# Fitting a nanobody to a loop-rich site on an acyl-CoA thioesterase

A surface built mostly from loops offers a binder an awkward mixture of small nonpolar side chains, aromatic rings, exposed backbone and scattered charges. The problem is to cover the nonpolar parts without crowding them or cutting polar groups off from water. Here that surface belonged to a Tol-pal system-associated acyl-CoA thioesterase from Alphaproteobacteria, and the binder was a nanobody. All structures and binding outcomes below were computed, and none was measured in an assay.

Target sequence: MSDKKIFKHTIRVYIEDTDAAGIVYHPNHIKFFERARTEMLRECGYTKTRLEEEEKLLFVIKTITVDYKAPAFMDDHLEVRTILDDHKPTRFYFSQEIYCSQTLIASAKMTIVCVNKAYRPASLPQSLINKLTGF

Starting nanobody: QVQLVESGGGLVQPGGSLRLSCAASGFTFSDYYMYWVRQAPGKGPEWLSHMSQDGSTTKYTDSVKGRFTISRDNAKNTLYLQMNSLKPDDTAVYYCVALELGTGMTTYWGQGTQVTVSS

Numbering is sequential along each chain and follows no antibody convention.

At the start, the binder's CDR1 residues Y33 and Y35 lay against target A70/P71 and A21/I23, respectively. Framework W47 and CDR2 H50 met target F73, while binder K59 paired with target D76. CDR3 spanned target I23, H26, H29 and Y68 through P71. Each design was compared with the parent sequence, the best one up to that point.

## Design 1: H50G/T103L

With H50G/T103L in the binder, predicted affinity rose. Glycine gave up the contact of H50 with target F73, and L103 in CDR3 found no steady partner. Binder Y33 and K59 now reached F73, and Y35 hydrogen-bonded to the backbone of target A21, although other contacts, including a backbone bond from binder G102 to target Y68, disappeared. Removing histidine may have made room around F73, but neither mutation was isolated. This became the parent sequence.

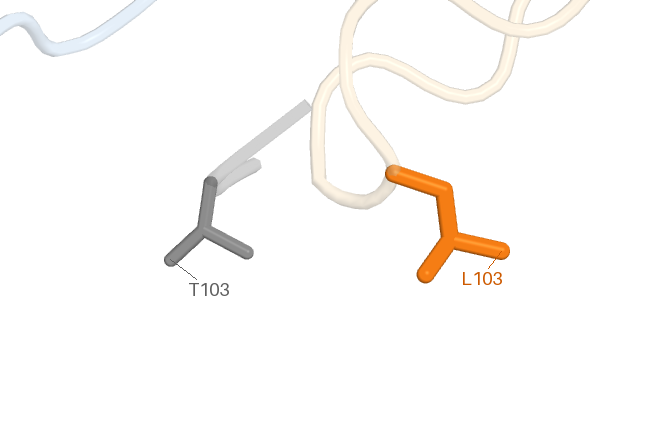
T103L, with the old binder laid onto the new pose: old side chains are gray, new ones orange and target residues blue, though none is near enough to appear here. Only one of the repeated predictions is pictured each time, with dashes for its possible hydrogen bonds; the text goes by what most predictions agree on, which may be fewer bonds.

## Design 2: Q53E/K59W

The prediction for Q53E/K59W was a large loss, with no reliable pose. In CDR2, Q53 had only grazed target K69, whereas K59 had lain against F73 and formed a salt bridge with D76. Tryptophan cannot supply that positive charge, a plausible cause, though the new glutamate may have contributed.

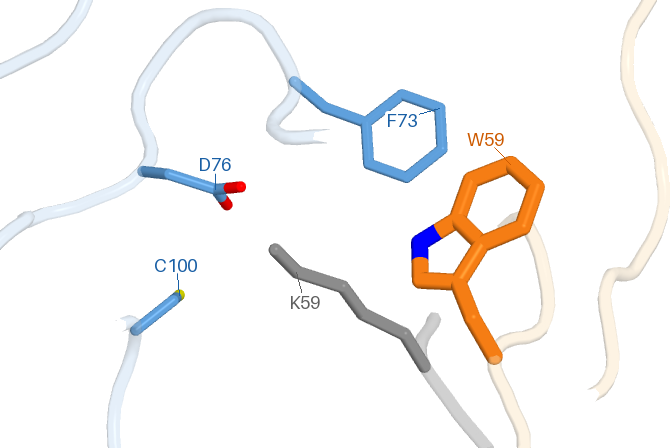
K59W with target F73, D76 and C100.

## Design 3: Y35H/T107K

Computed binding was weaker for Y35H/T107K, and its placement was uncertain. Y35 had touched target A21, I23 and F73, and T107 in CDR3 had also touched A21. A more polar ring and a charged lysine may both have been poor partners for this nonpolar patch.

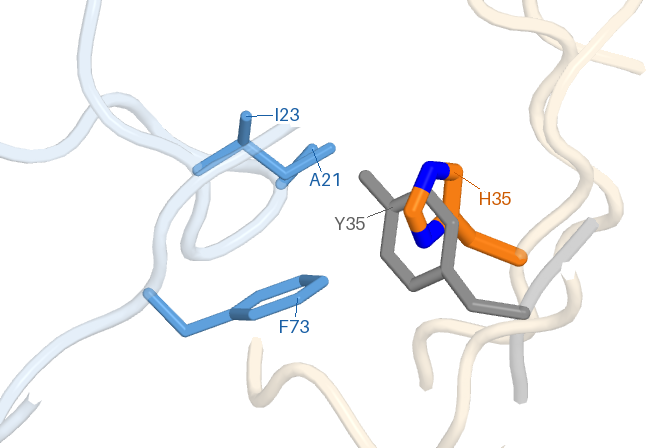
Y35H with target A21, I23 and F73.

## Design 4: L101A

L101A alone cut predicted affinity sharply and left no dependable pose. This CDR3 leucine had rested on target K69 and A70. A methyl group probably could not reach the surface that the branched side chain had covered.

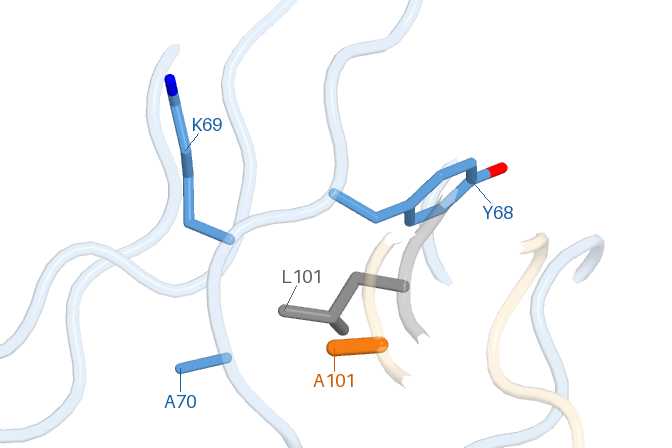
L101A with target Y68, K69 and A70.

## Design 5: Y33I/M105W

For Y33I/M105W, the prediction was a heavy loss, without a settled binding mode. Y33 had covered target P71 and F73, while M105 in CDR3 had fitted among H26, H29 and Y68. Losing a flat ring at one site or forcing a rigid one into the other could explain the result.

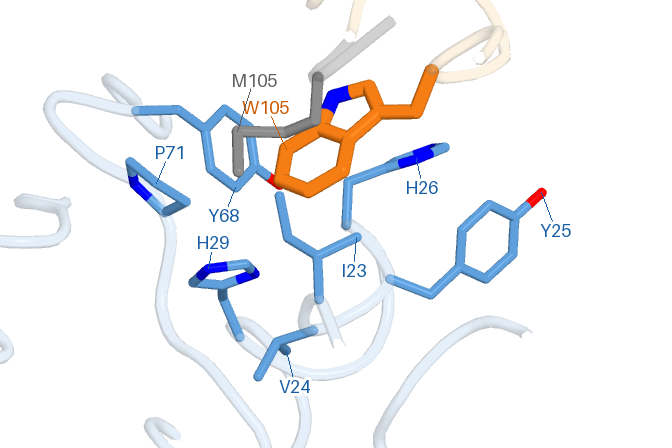
M105W with target residues including H26, H29, Y68 and P71.

## Design 6: K59T/L101M

Computed binding was far weaker for K59T/L101M, and no convincing complex emerged. Threonine was too short and lacked the charge to replace the salt bridge to target D76. Methionine kept position 101 nonpolar but changed the shape offered to target K69 and A70. Their effects could not be separated.

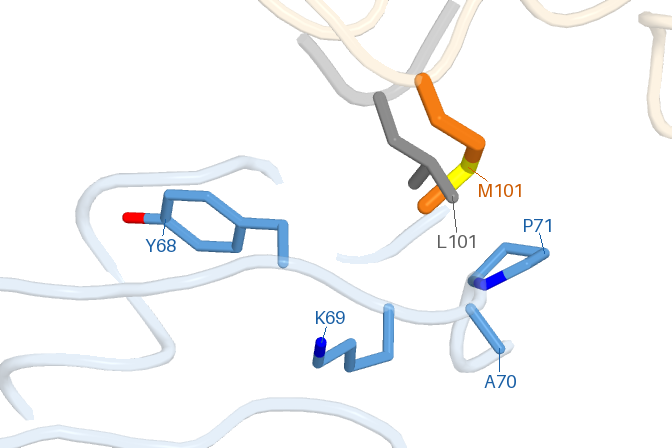
L101M with target Y68, K69, A70 and P71.

## Design 7: E100D/T107A

With E100D/T107A, predicted affinity held roughly level. Neither acid at binder position 100 had a steady target contact. A107 lost the threonine's contact with target A21, and binder Y35 lost its hydrogen bond to that residue, suggesting that neither interaction was essential. The parent sequence was retained.

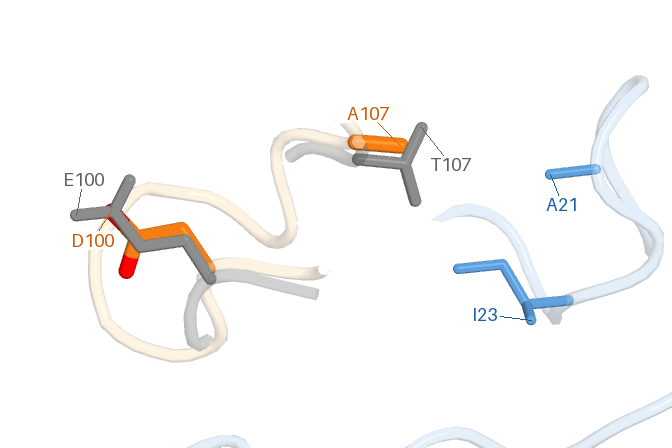
T107A and E100D with target A21 and I23.

## Design 8: T107M

The prediction for T107M was a loss. Methionine kept the contact with target A21 and extended to D19, but binder Y33 left target F73 and the Y35 hydrogen bond vanished. The longer side chain may have shifted the interface while placing nonpolar atoms beside a carboxylate.

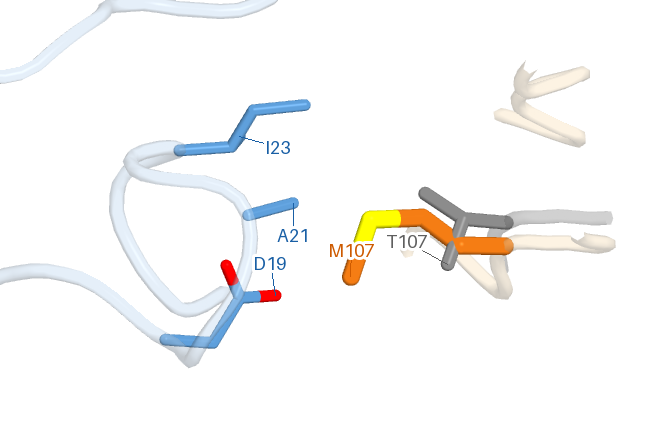
T107M with target D19, A21 and I23.

## Design 9: Y35F/G104T

Computed binding was tighter for Y35F/G104T. Without the hydroxyl, F35 could not hydrogen-bond to target A21, yet it still touched A21, I23 and F73. In CDR3, G104 had brushed target H26, whereas T104 had no steady contact, and binder T107 also left A21. The contacts did not explain the gain or assign it to either mutation. Both entered the parent sequence.

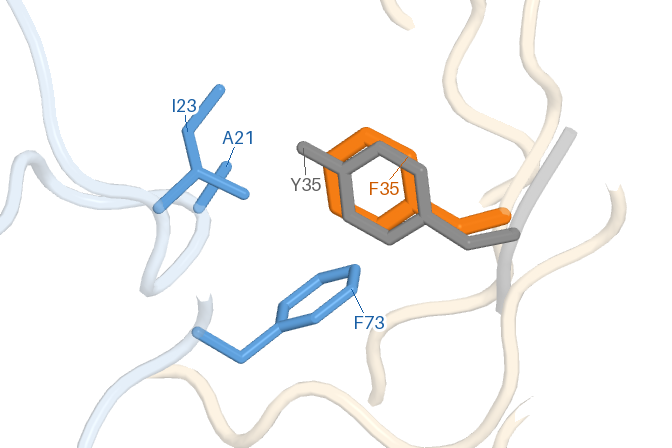
Y35F with target A21, I23 and F73.

## Design 10: F35V

F35V raised predicted affinity. Valine retained only target F73 of the ring's partners, but binder framework V37 now reached target A21, and M105 reached P71. A compact side chain apparently let neighbouring parts of the binder settle against the target. V35 was carried into the parent sequence.

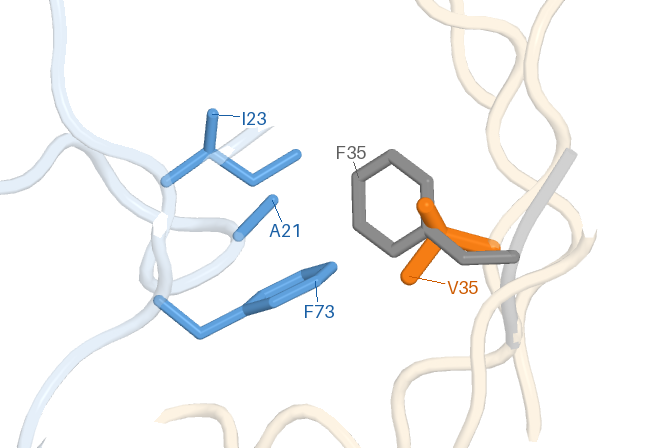
F35V with target A21, I23 and F73.

## Design 11: L99Y/G102T

The prediction for L99Y/G102T was a large loss. L99 in CDR3 had bridged target I23 and P71. Tyrosine kept I23, added A21 and hydrogen-bonded to D19, but abandoned P71, while position 102 still only skimmed target Y68. Binder L103 lost target H26, and M105 lost H29 and P71. The new hydrogen bond seemingly could not offset the disturbed CDR3 packing.

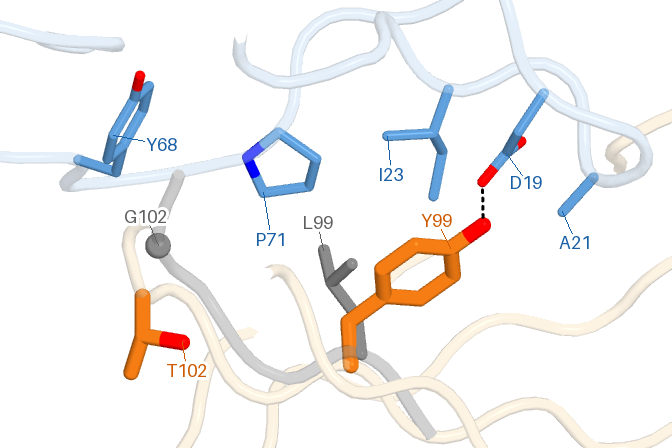
L99Y and G102T with target D19, A21, I23, Y68 and P71.

## Design 12: V35M/T107N

Computed binding was much weaker for V35M/T107N. M35 reached target I23 as well as F73, while N107 remained marginal, near D19. Binder L101 gained target P71 and L103 gained a backbone hydrogen bond to H26, but L99 lost I23 and M105 lost H29 and P71. Methionine may have displaced L99, although asparagine could not be excluded as a cause.

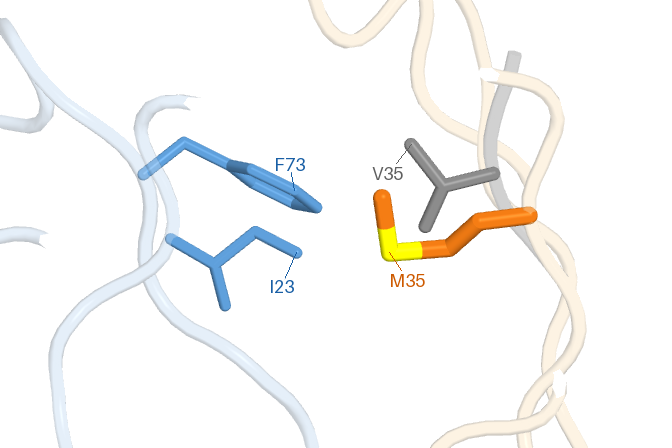
V35M with target I23 and F73.

## Design 13: L101W

With L101W, predicted affinity fell steeply and the pose became unreliable. The indole was probably too bulky for the place leucine had occupied on target K69 and A70. Together with L101A, this suggested a narrow size preference.

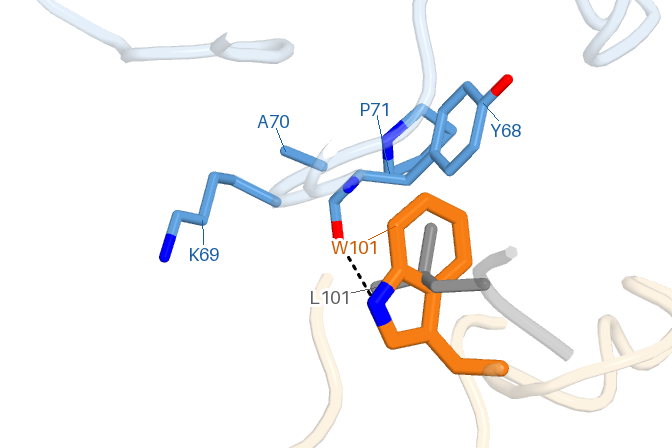
L101W with target Y68, K69, A70 and P71.

## Design 14: K59R

The prediction for K59R was a loss. Arginine preserved both the packing on target F73 and the salt bridge with D76, so the contacts offered no explanation. Its broad guanidinium group may have fitted less well than lysine's compact ammonium.

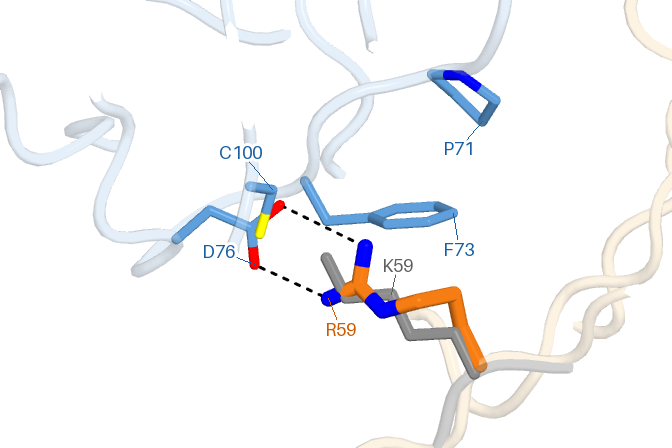
K59R with target P71, F73, D76 and C100.

## Design 15: K59M/L103I

Computed binding was far weaker for K59M/L103I, with no trustworthy pose. Methionine resembled the hydrocarbon stem of lysine but could not pair with target D76. Isoleucine moved the branch point of a side chain that had rested on target H26, so lost charge was not the only possible cause.

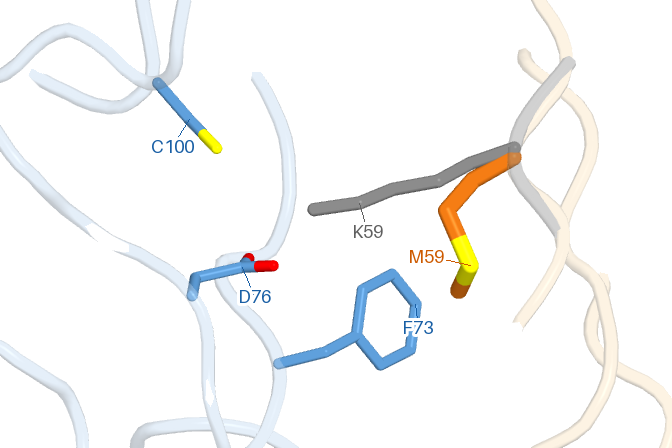
K59M, laid onto the parent's pose, with target F73, D76 and C100.

## Design 16: L99E/T104R

L99E/T104R greatly lowered predicted affinity and gave no credible pose. Glutamate put a charge where leucine had met nonpolar target I23 and P71, a likely penalty. Arginine added bulk and another charge where threonine had lightly touched target Y25 and H26.

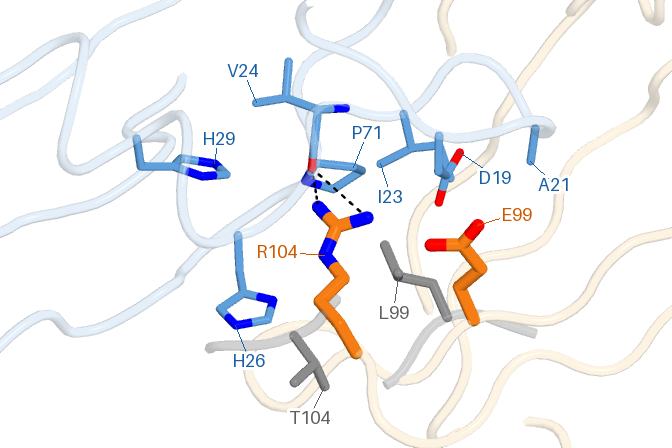
L99E and T104R with target residues including D19, I23, H26 and P71.

## What the predictions favor

Design 10 was the best overall, carrying Y35V/H50G/T103L/G104T relative to the start. Its predicted binding was far better than the starting nanobody's, and its interface was modelled with confidence.

Final nanobody: QVQLVESGGGLVQPGGSLRLSCAASGFTFSDYYMVWVRQAPGKGPEWLSGMSQDGSTTKYTDSVKGRFTISRDNAKNTLYLQMNSLKPDDTAVYYCVALELGLTMTTYWGQGTQVTVSS

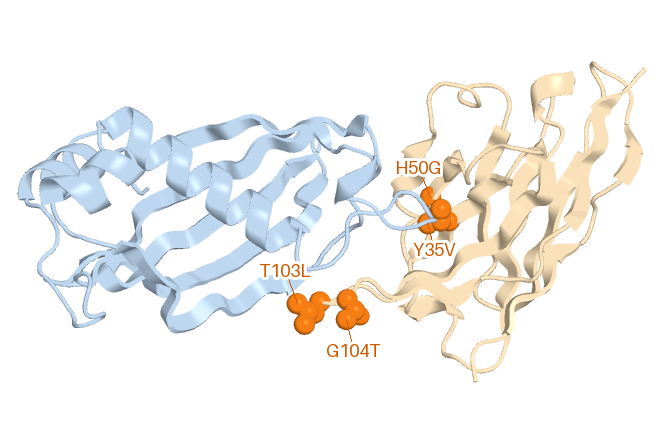
The final complex, with the target pale blue, the binder pale orange and side chains that differ from the start as orange spheres.

The predictions favored a closely fitted, largely nonpolar face. In CDR3, binder L99 covered target I23 and P71, L101 covered K69 and A70, L103 met H26, and M105 lay among Y25, H29, Y68 and P71. The evidence was clearest for leucine at 101, where both shrinking and enlarging it were costly. Binder Y33 added a ring against target P71, and framework V37 and W109 covered target A21.

Around target F73, the favored arrangement combined binder W47, a compact valine at 35 and lysine at 59, which also paired with target D76. Every design that replaced this lysine was predicted to bind less well, even with arginine. Glycine at 50, leucine at 103 and threonine at 104 arrived in paired mutations, so their individual value remained uncertain.

The predictions argued against removing the charge at binder position 59, resizing 101 or lengthening 107 and, less directly, against bulky or charged replacements at 99 and tryptophan at 105. An added contact or hydrogen bond was not favored when it came at the expense of the surrounding packing.